# Editing a minibinder against a DUF302 domain-containing protein

A proline near the start of a helix is the landmark of this site on a DUF302 domain-containing protein from Actinomycetes. The starting design, a 64-residue minibinder, lays a four-stranded sheet against it. All structures and binding outcomes here are computed predictions; none is measured.

Target: MASPVADVAYEAHRLIVDTGAPFEEFRERYERAVPTLDTPLFEQFMEEDADWSTVQRATDQNAPHGFIIYWSFDNTALLRLAGDRWRSVQYLMGNHTIAQRMFHHDPAVMLYAPLRTEIYQDAEGVTRFAIDRPSAQFGGFGDPAITAVGIELDHKVAALLEFLGAPVPEQLTDGHSAPGAPGGARPNSS

Starting binder: GYRIVLKSEKFSYENSDGENIKVDAYQAHIYDDSDKLLLRLEKYILEDEDGNKSEYYFKHDFAR

Structure prediction before any mutation:
């Protein structure tokens, strides 16, 4: 008998970055760089049946670094009620016009889009930024067209981190450049 | 043993910056003797509008 359930395994790579900044300072920089969705504007587009190019231009204005915050939650205050003293904010960060290029091939990608991110302070008091590597996560679908967008998302996350003054993991920028890297390998062995 | 299935694909797309990106993708799927997928190995060659090429490699381990 055929099973009504599919079990799809995939490999994830969690990237954790030492931001080099105090928690509240980095949080404020991040939230300023990645604005929340302009919900009234996008609701108007749906009501008026706007063309896709109009949606794309408005998305670019809402997402100066390629990303929009669709949801966030400050874990600090709630979990302090349980006696925990960690600082943590979690986010859903994405861009529907980029996600559409994956969605076109497989609607299941929306399980992992928008991307999950977290800013937290660890036990040593270091402010960390954490994200699952997009190309690895979307690469799990086995569709080269989806994986190519995942690679593009890696680069956009790298550019965001650089703008925020945080270290950029090599995993987000690695590729053999044809003009300057005649034998270079993707650094997956760090 | 093992059974290996090789696939290749060429396509292009327009990225979020409006650039046309050309993609050459190569996949190797490795199965055990029960046809269970164990491993997928991939190579992607991406070429931007200026002709610059970058290579990306992926390994997907399904065995554990």
């Amino acid at each position: 008998m055929a099973s009504p359930v599919a079990d799809v395994a995939y490999e994830a790579h969690r990237l954790i970055v030492d931001t080099g900044a105090p928690f509240e300072e980095f949080r404020e920089r991040y939230e300023r760089a990645v604005p929340t969705l302009d919900t009234p504007l996008f609701e108007q587009f749906m009501e008026e049946d706007a063309d896709w190019s109009t949606v794309q231009r408005a998305t670019d204005q809402n997402a100066p670094h390629g990303f929009i915050i669709y949801w966030s939650f400050d874990n600090t205050a709630l979990l302090r009620l349980a006696g925990d003293r960690w600082r943590s904010v979690q986010y859903l960060m994405g861009n529907h016009t980029i996600a559409q290029r994956m969605f076109h091939h497989d609607p299941a990608v929306m399980l992992y889009a928008p991307l999950r991110t977290e800013i937290y302070q660890d036990a040593e008091g270091v402010t960390r930024f954490a994200i699952d590597r997009p190309s690895a996560q979307f690469g799990g679908f086995g569709d080269p067209a989806i994986t190519a967008v995942g690679i593009e998302l890696d680069h956009k996350v790298a550019a965001l981190l650089e703008f925020l003054g945080a270290p950029v993991p090599e995993q987000l920028t690695d590729g053999h450049s044809a003009p300057g890297a005649p034998g270079g390998a993707r650094p997956n062995s760090s | 043993g093992y059974r290996i299935v090789l696939k290749s694909e060429k396509f292009s797309y327009e990225n979020s910056d409006g650039e046309n990106i050309k993609v050459d993708a190569y996949q190797a799927h490795i199965y055990d003797d029960s046809d269970k997928l164990l491993l997928r190995l991939e190579k992607y060659i991406l070429e931007d509008e200026d002709g610059n090429k970058s290579e990306y490699y992926f390994k997907h381990d399904f065995a554990r």

Each mutant is made from the running best, initially the starting design, and compared with it. Edited residues always belong to the binder.

## Y44F

Y44, on strand 3, packs against target P144 and T147 and hydrogen-bonds to T147. Y44F leaves predicted affinity about the same and is not kept. Phenylalanine preserves the packing without the hydrogen bond, so the hydroxyl seems dispensable.

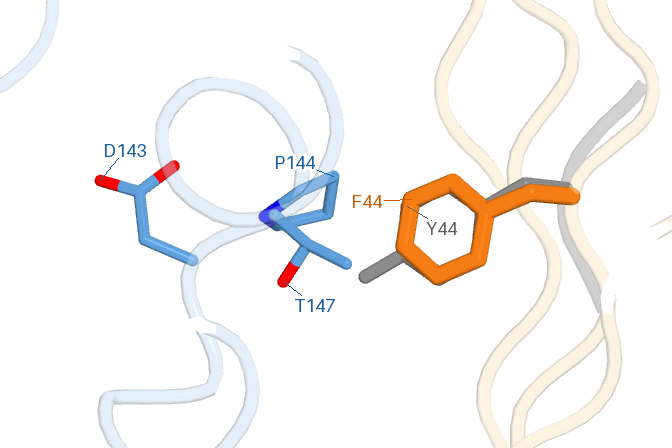
Y44F beside target P144 and T147, with the old side chain gray, the new one orange and target residues blue. Throughout, dashed lines are the polar contacts of just the one model drawn; some don't hold up in repeat predictions, and the text doesn't count them.

## Q27E

Q27, on strand 2, rests on target P144 and hydrogen-bonds to the G142 backbone. On this prediction, Q27E would weaken binding. The mutant has no reliable placement on the target. Glutamate lacks glutamine's hydrogen-bond donor, which a backbone carbonyl here may need.

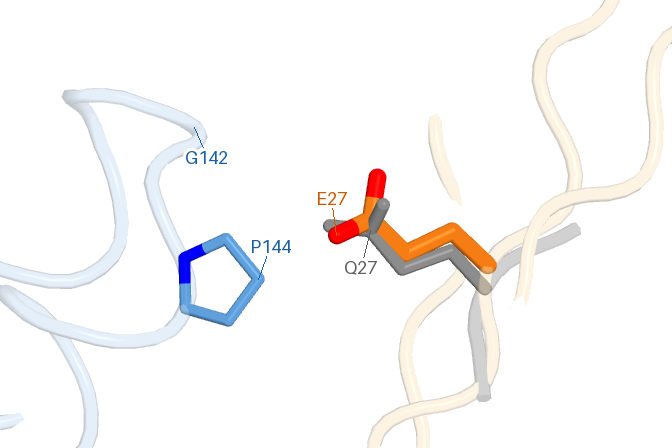
Q27E with target G142 and P144.

## V23I + Y56H

V23, on strand 2, grazes target A148. Y56, on strand 4, packs against target I151, H155, D174 and G175 and hydrogen-bonds to H155. By the model's reckoning, this mutant binds about as well as the running best, which stays.

I23 still grazes A148, while H56 retains only I151. The binder shifts: its E55 loses a backbone bond to target H176, but its Y13 gains hydrogen bonds to target A148 and E152, perhaps compensating.

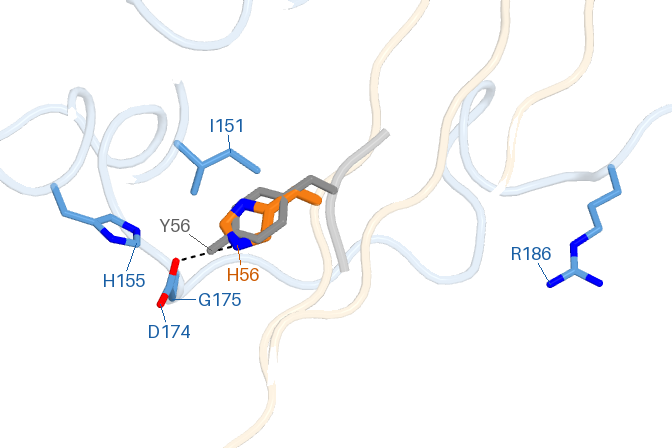
Y56H with target I151, H155, D174 and G175.

## S16Y

S16, in a loop, touches target I98 and hydrogen-bonds to E152 and K156. The predicted consequence of S16Y is a gain in binding, and it becomes the running best.

Tyrosine keeps the I98 contact and a backbone bond to E152. It gives up serine's side-chain bonds but packs against target G66, N95 and K156 and hydrogen-bonds to D60 and N95. The long ring apparently reaches surface that serine cannot.

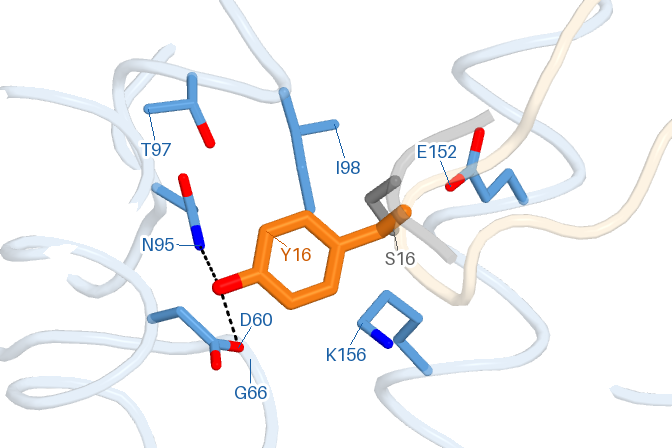
S16Y with target D60, N95, I98, E152 and K156.

## F58V

F58, on strand 4, packs against target S135, T147 and I151. F58V sharply decreases predicted affinity. Valine makes no lasting contact and the binder shifts, suggesting that this patch needs a larger hydrophobic side chain.

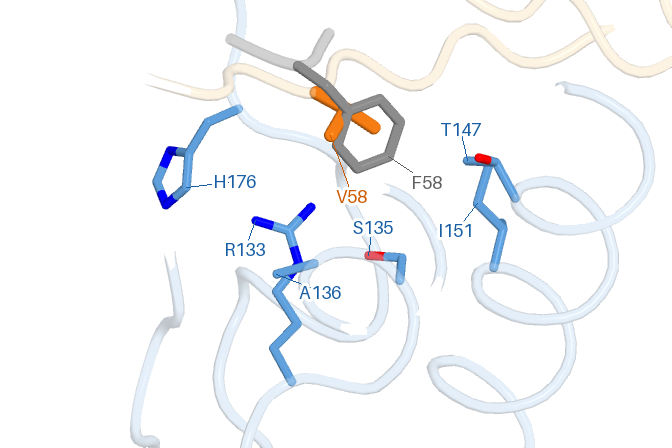
F58V with target S135, T147 and I151.

## H29F + D61N

H29, on strand 2, has no stable target contact, and D61, on strand 4, only brushes target A9. On this prediction, the pair would strengthen binding, and both edits carry forward. Neither new residue holds onto the target, so contacts explain neither the gain nor which edit supplies it.

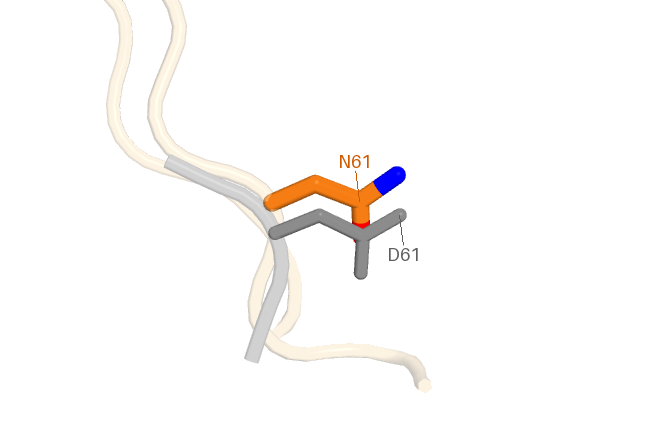
D61N, with no target residue near enough to draw.

## Q27Y + F58H

Q27 engages target G142 and P144, while F58 covers target S135, T147 and I151. The model makes this mutant a far weaker binder than the running best. It finds no dependable binding arrangement. Tyrosine may crowd the proline, and histidine may be too polar for F58's patch, but the effects cannot be separated.

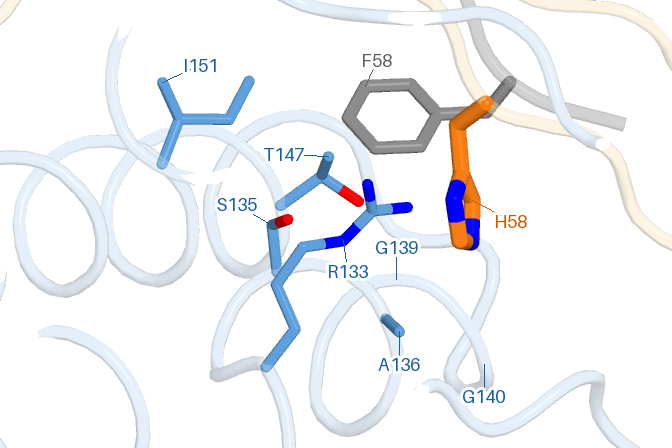
F58H with target S135, T147 and I151.

## Y16S + Y56H

Y16 reaches target D60 and N95, while Y56 spans target I151, H155, D174 and G175. For complex formation, the predicted result is a loss.

S16 regains its original contacts, and H56 touches only I151 and D174. Binder K53 and E55 also lose backbone bonds to target A178 and H176. Since Y56H was tolerated alongside V23I, removing Y16 is the likelier cause.

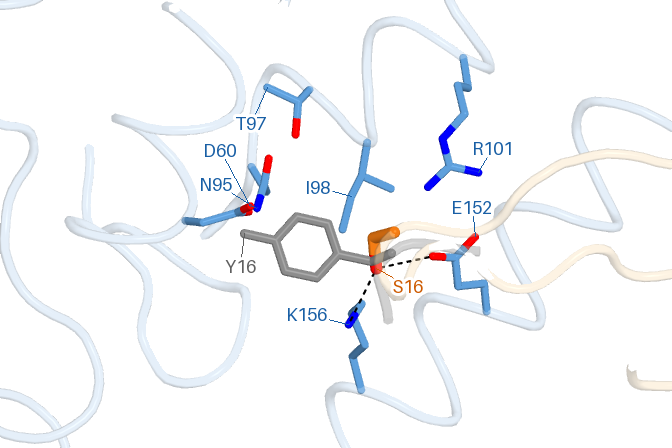
Y16S with target D60, N95, I98 and E152.

## F62L

F62, in the binder's tail, just reaches target A9. F62L does not appreciably alter predicted affinity and is not kept. Leucine makes the same glancing contact, so the ring probably adds little.

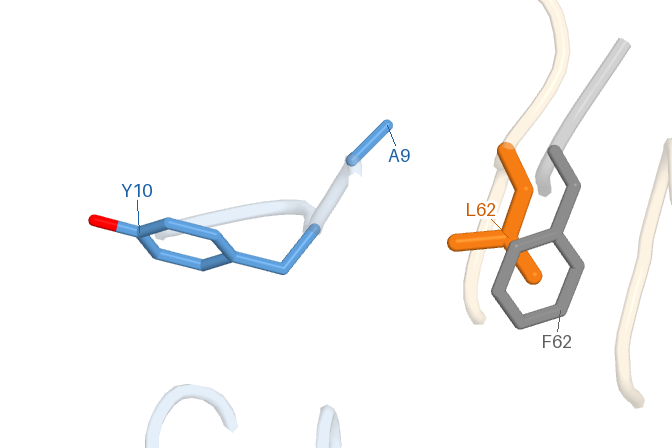
F62L with target A9 and Y10.

## F11K

F11, on strand 1, lies against target P144, A145 and A148. On this prediction, F11K would make binding much weaker. Lysine merely skims A145. Proline and alanines offer a nonpolar surface that likely suits a flat ring better than a flexible, charged chain.

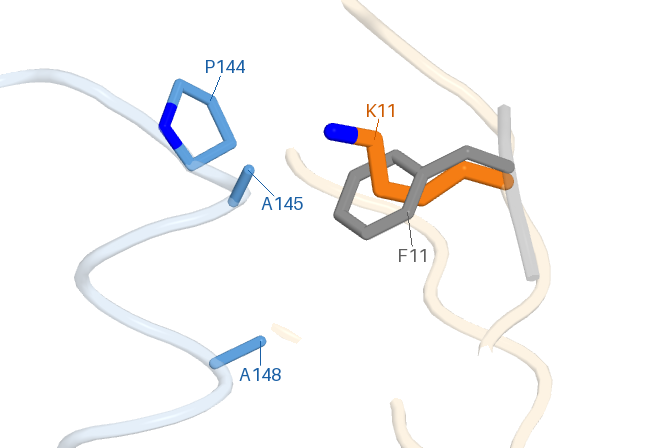
F11K with target P144, A145 and A148.

## N15H

N15, on strand 1, lightly touches target R101 and E152. By the model's reckoning, N15H binds far more weakly than the running best. Histidine packs against E152, while binder Y16 loses its packing on target N95. The ring may disturb its neighbor, though that hardly explains so large a drop.

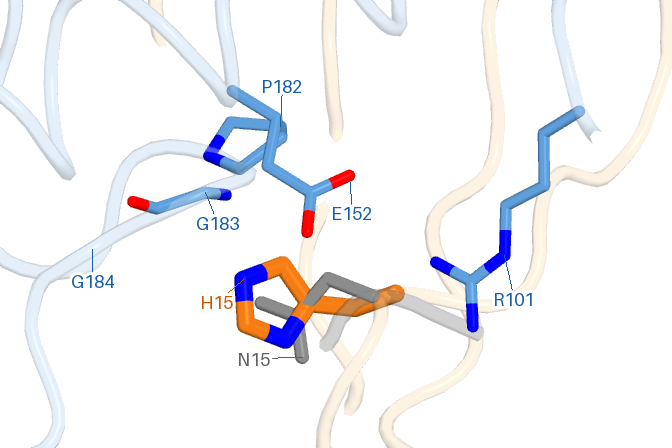
N15H with target R101 and E152.

## V23A + S54E

V23 grazes target A148, and S54, on strand 4, grazes target H176. The computed consequence is a gain in binding, making this the running best. A23 has no persistent contact, while E54 packs against H176. Glutamate's longer reach could help, but neither edit is tested alone.

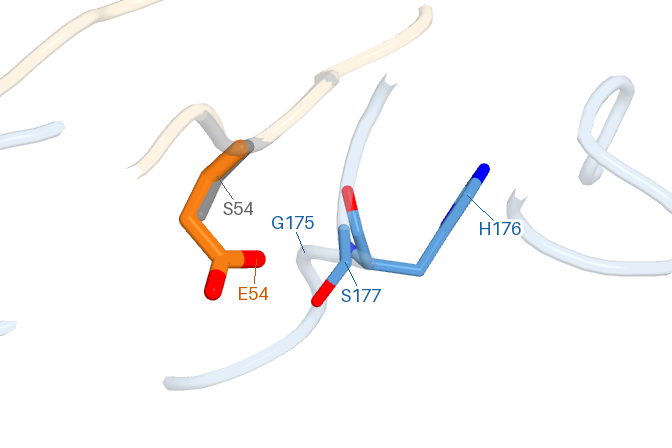
S54E with target G175, H176 and S177.

## E9R + F58I

E9, on strand 1, brushes target P144; F58 sits on target S135, T147 and I151. Together, these edits decrease predicted affinity. R9 forms a salt bridge with target D143, and binder E14 gains a backbone bond to target R101, but I58 retains only I151. As with valine, lost ring coverage plausibly hurts.

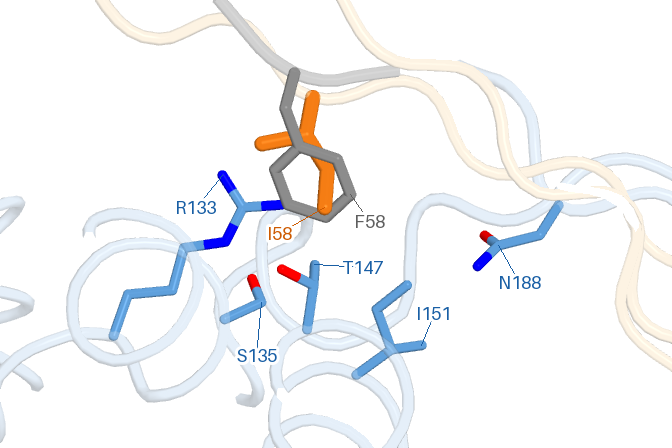
F58I with target S135, T147 and I151.

## E14I + E55S

E14, on strand 1, is at the edge of contact with target R101. E55, on strand 4, pairs backbone to backbone with target H176. On this prediction, binding would be much the same, and the running best stays. Both contacts persist, as is reasonable when one is marginal and the other uses no side chain.

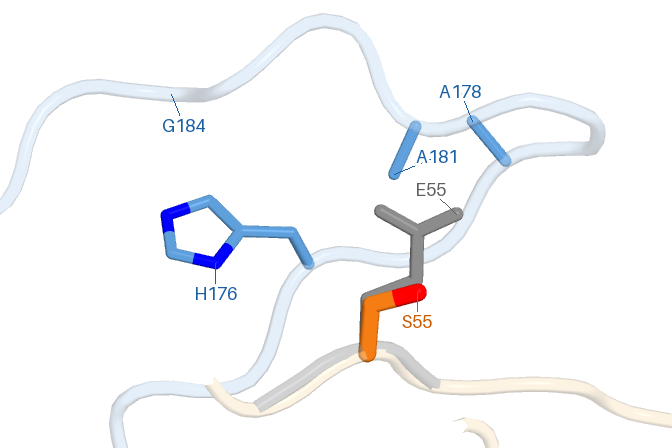
E55S with target H176 and A178.

## R40E

R40, on strand 3, hydrogen-bonds to the backbone of target G139. The model rates R40E a much weaker binder than the running best. Glutamate only brushes target G142, although binder H60 picks up a bond to G139. Backbone carbonyls near a helix's end probably favor arginine's positive charge and donors over an acid.

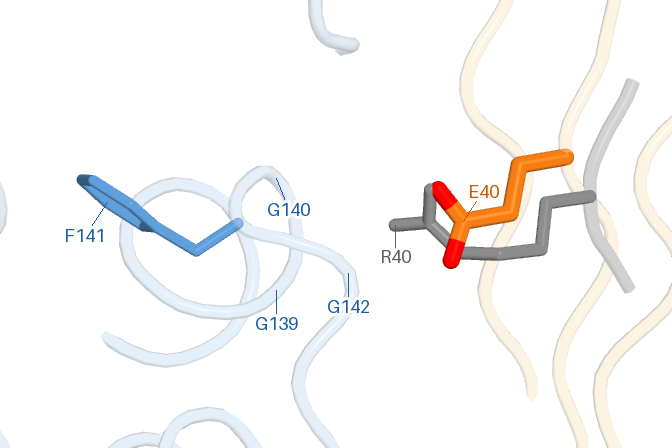
R40E with target G139, G140, F141 and G142.

## Y16S + L37E

Y16 bonds to target D60 and N95, while L37, in a loop, has no regular target contact. The predicted effect on binding is a loss. E37 also stays clear of the target, and S16 cannot reach D60 or N95. Binder N61 gains a backbone bond to target E11, but losing tyrosine's reach probably outweighs it.

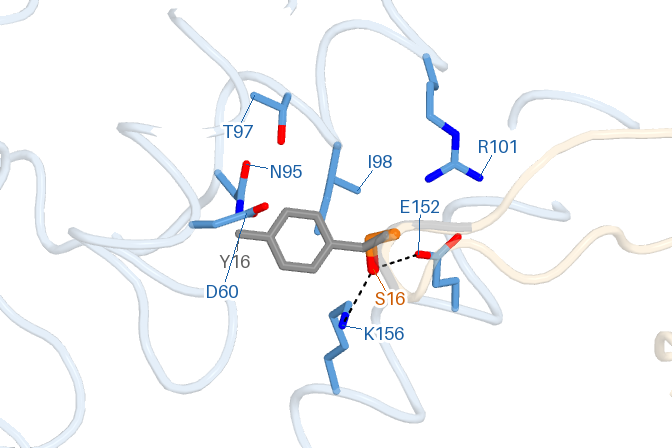
Y16S with target D60, N95, I98 and K156.

## What the target wants

The best design carries S16Y + V23A + H29F + S54E + D61N. It is predicted to bind far better than the start, with a confidently modelled interface.

Final binder: GYRIVLKSEKFSYENYDGENIKADAYQAFIYDDSDKLLLRLEKYILEDEDGNKEEYYFKHNFAR

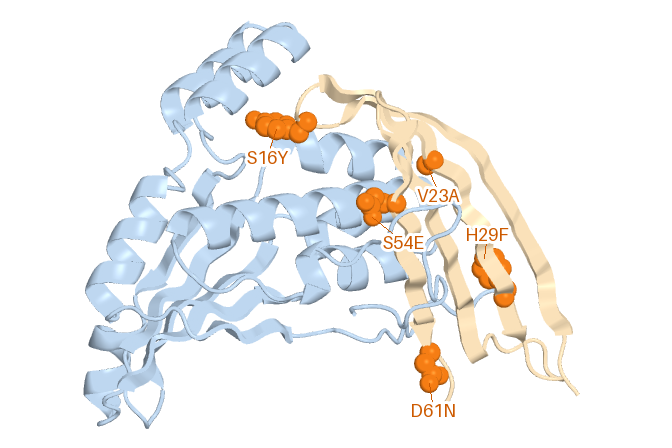
The final complex, with the target pale blue, the binder pale orange and side chains that differ from the start as orange spheres.

The predictions favor aromatic rings at three binder positions: F11 over target P144, A145 and A148; F58 over target S135, T147 and I151; and Y16, whose hydroxyl reaches target D60 and N95. They also favor hydrogen-bond donors, binder Q27 and R40, facing the target backbone at G142 and G139.

Binder position 44 accepts either tyrosine or phenylalanine, and positions 14, 55 and 62 appear tolerant. The edits at 23, 29, 54 and 61 are supported only as pairs. The predictions argue against acids at binder positions 27 and 40, lysine at 11, histidine at 15, and smaller side chains at 16 or 58.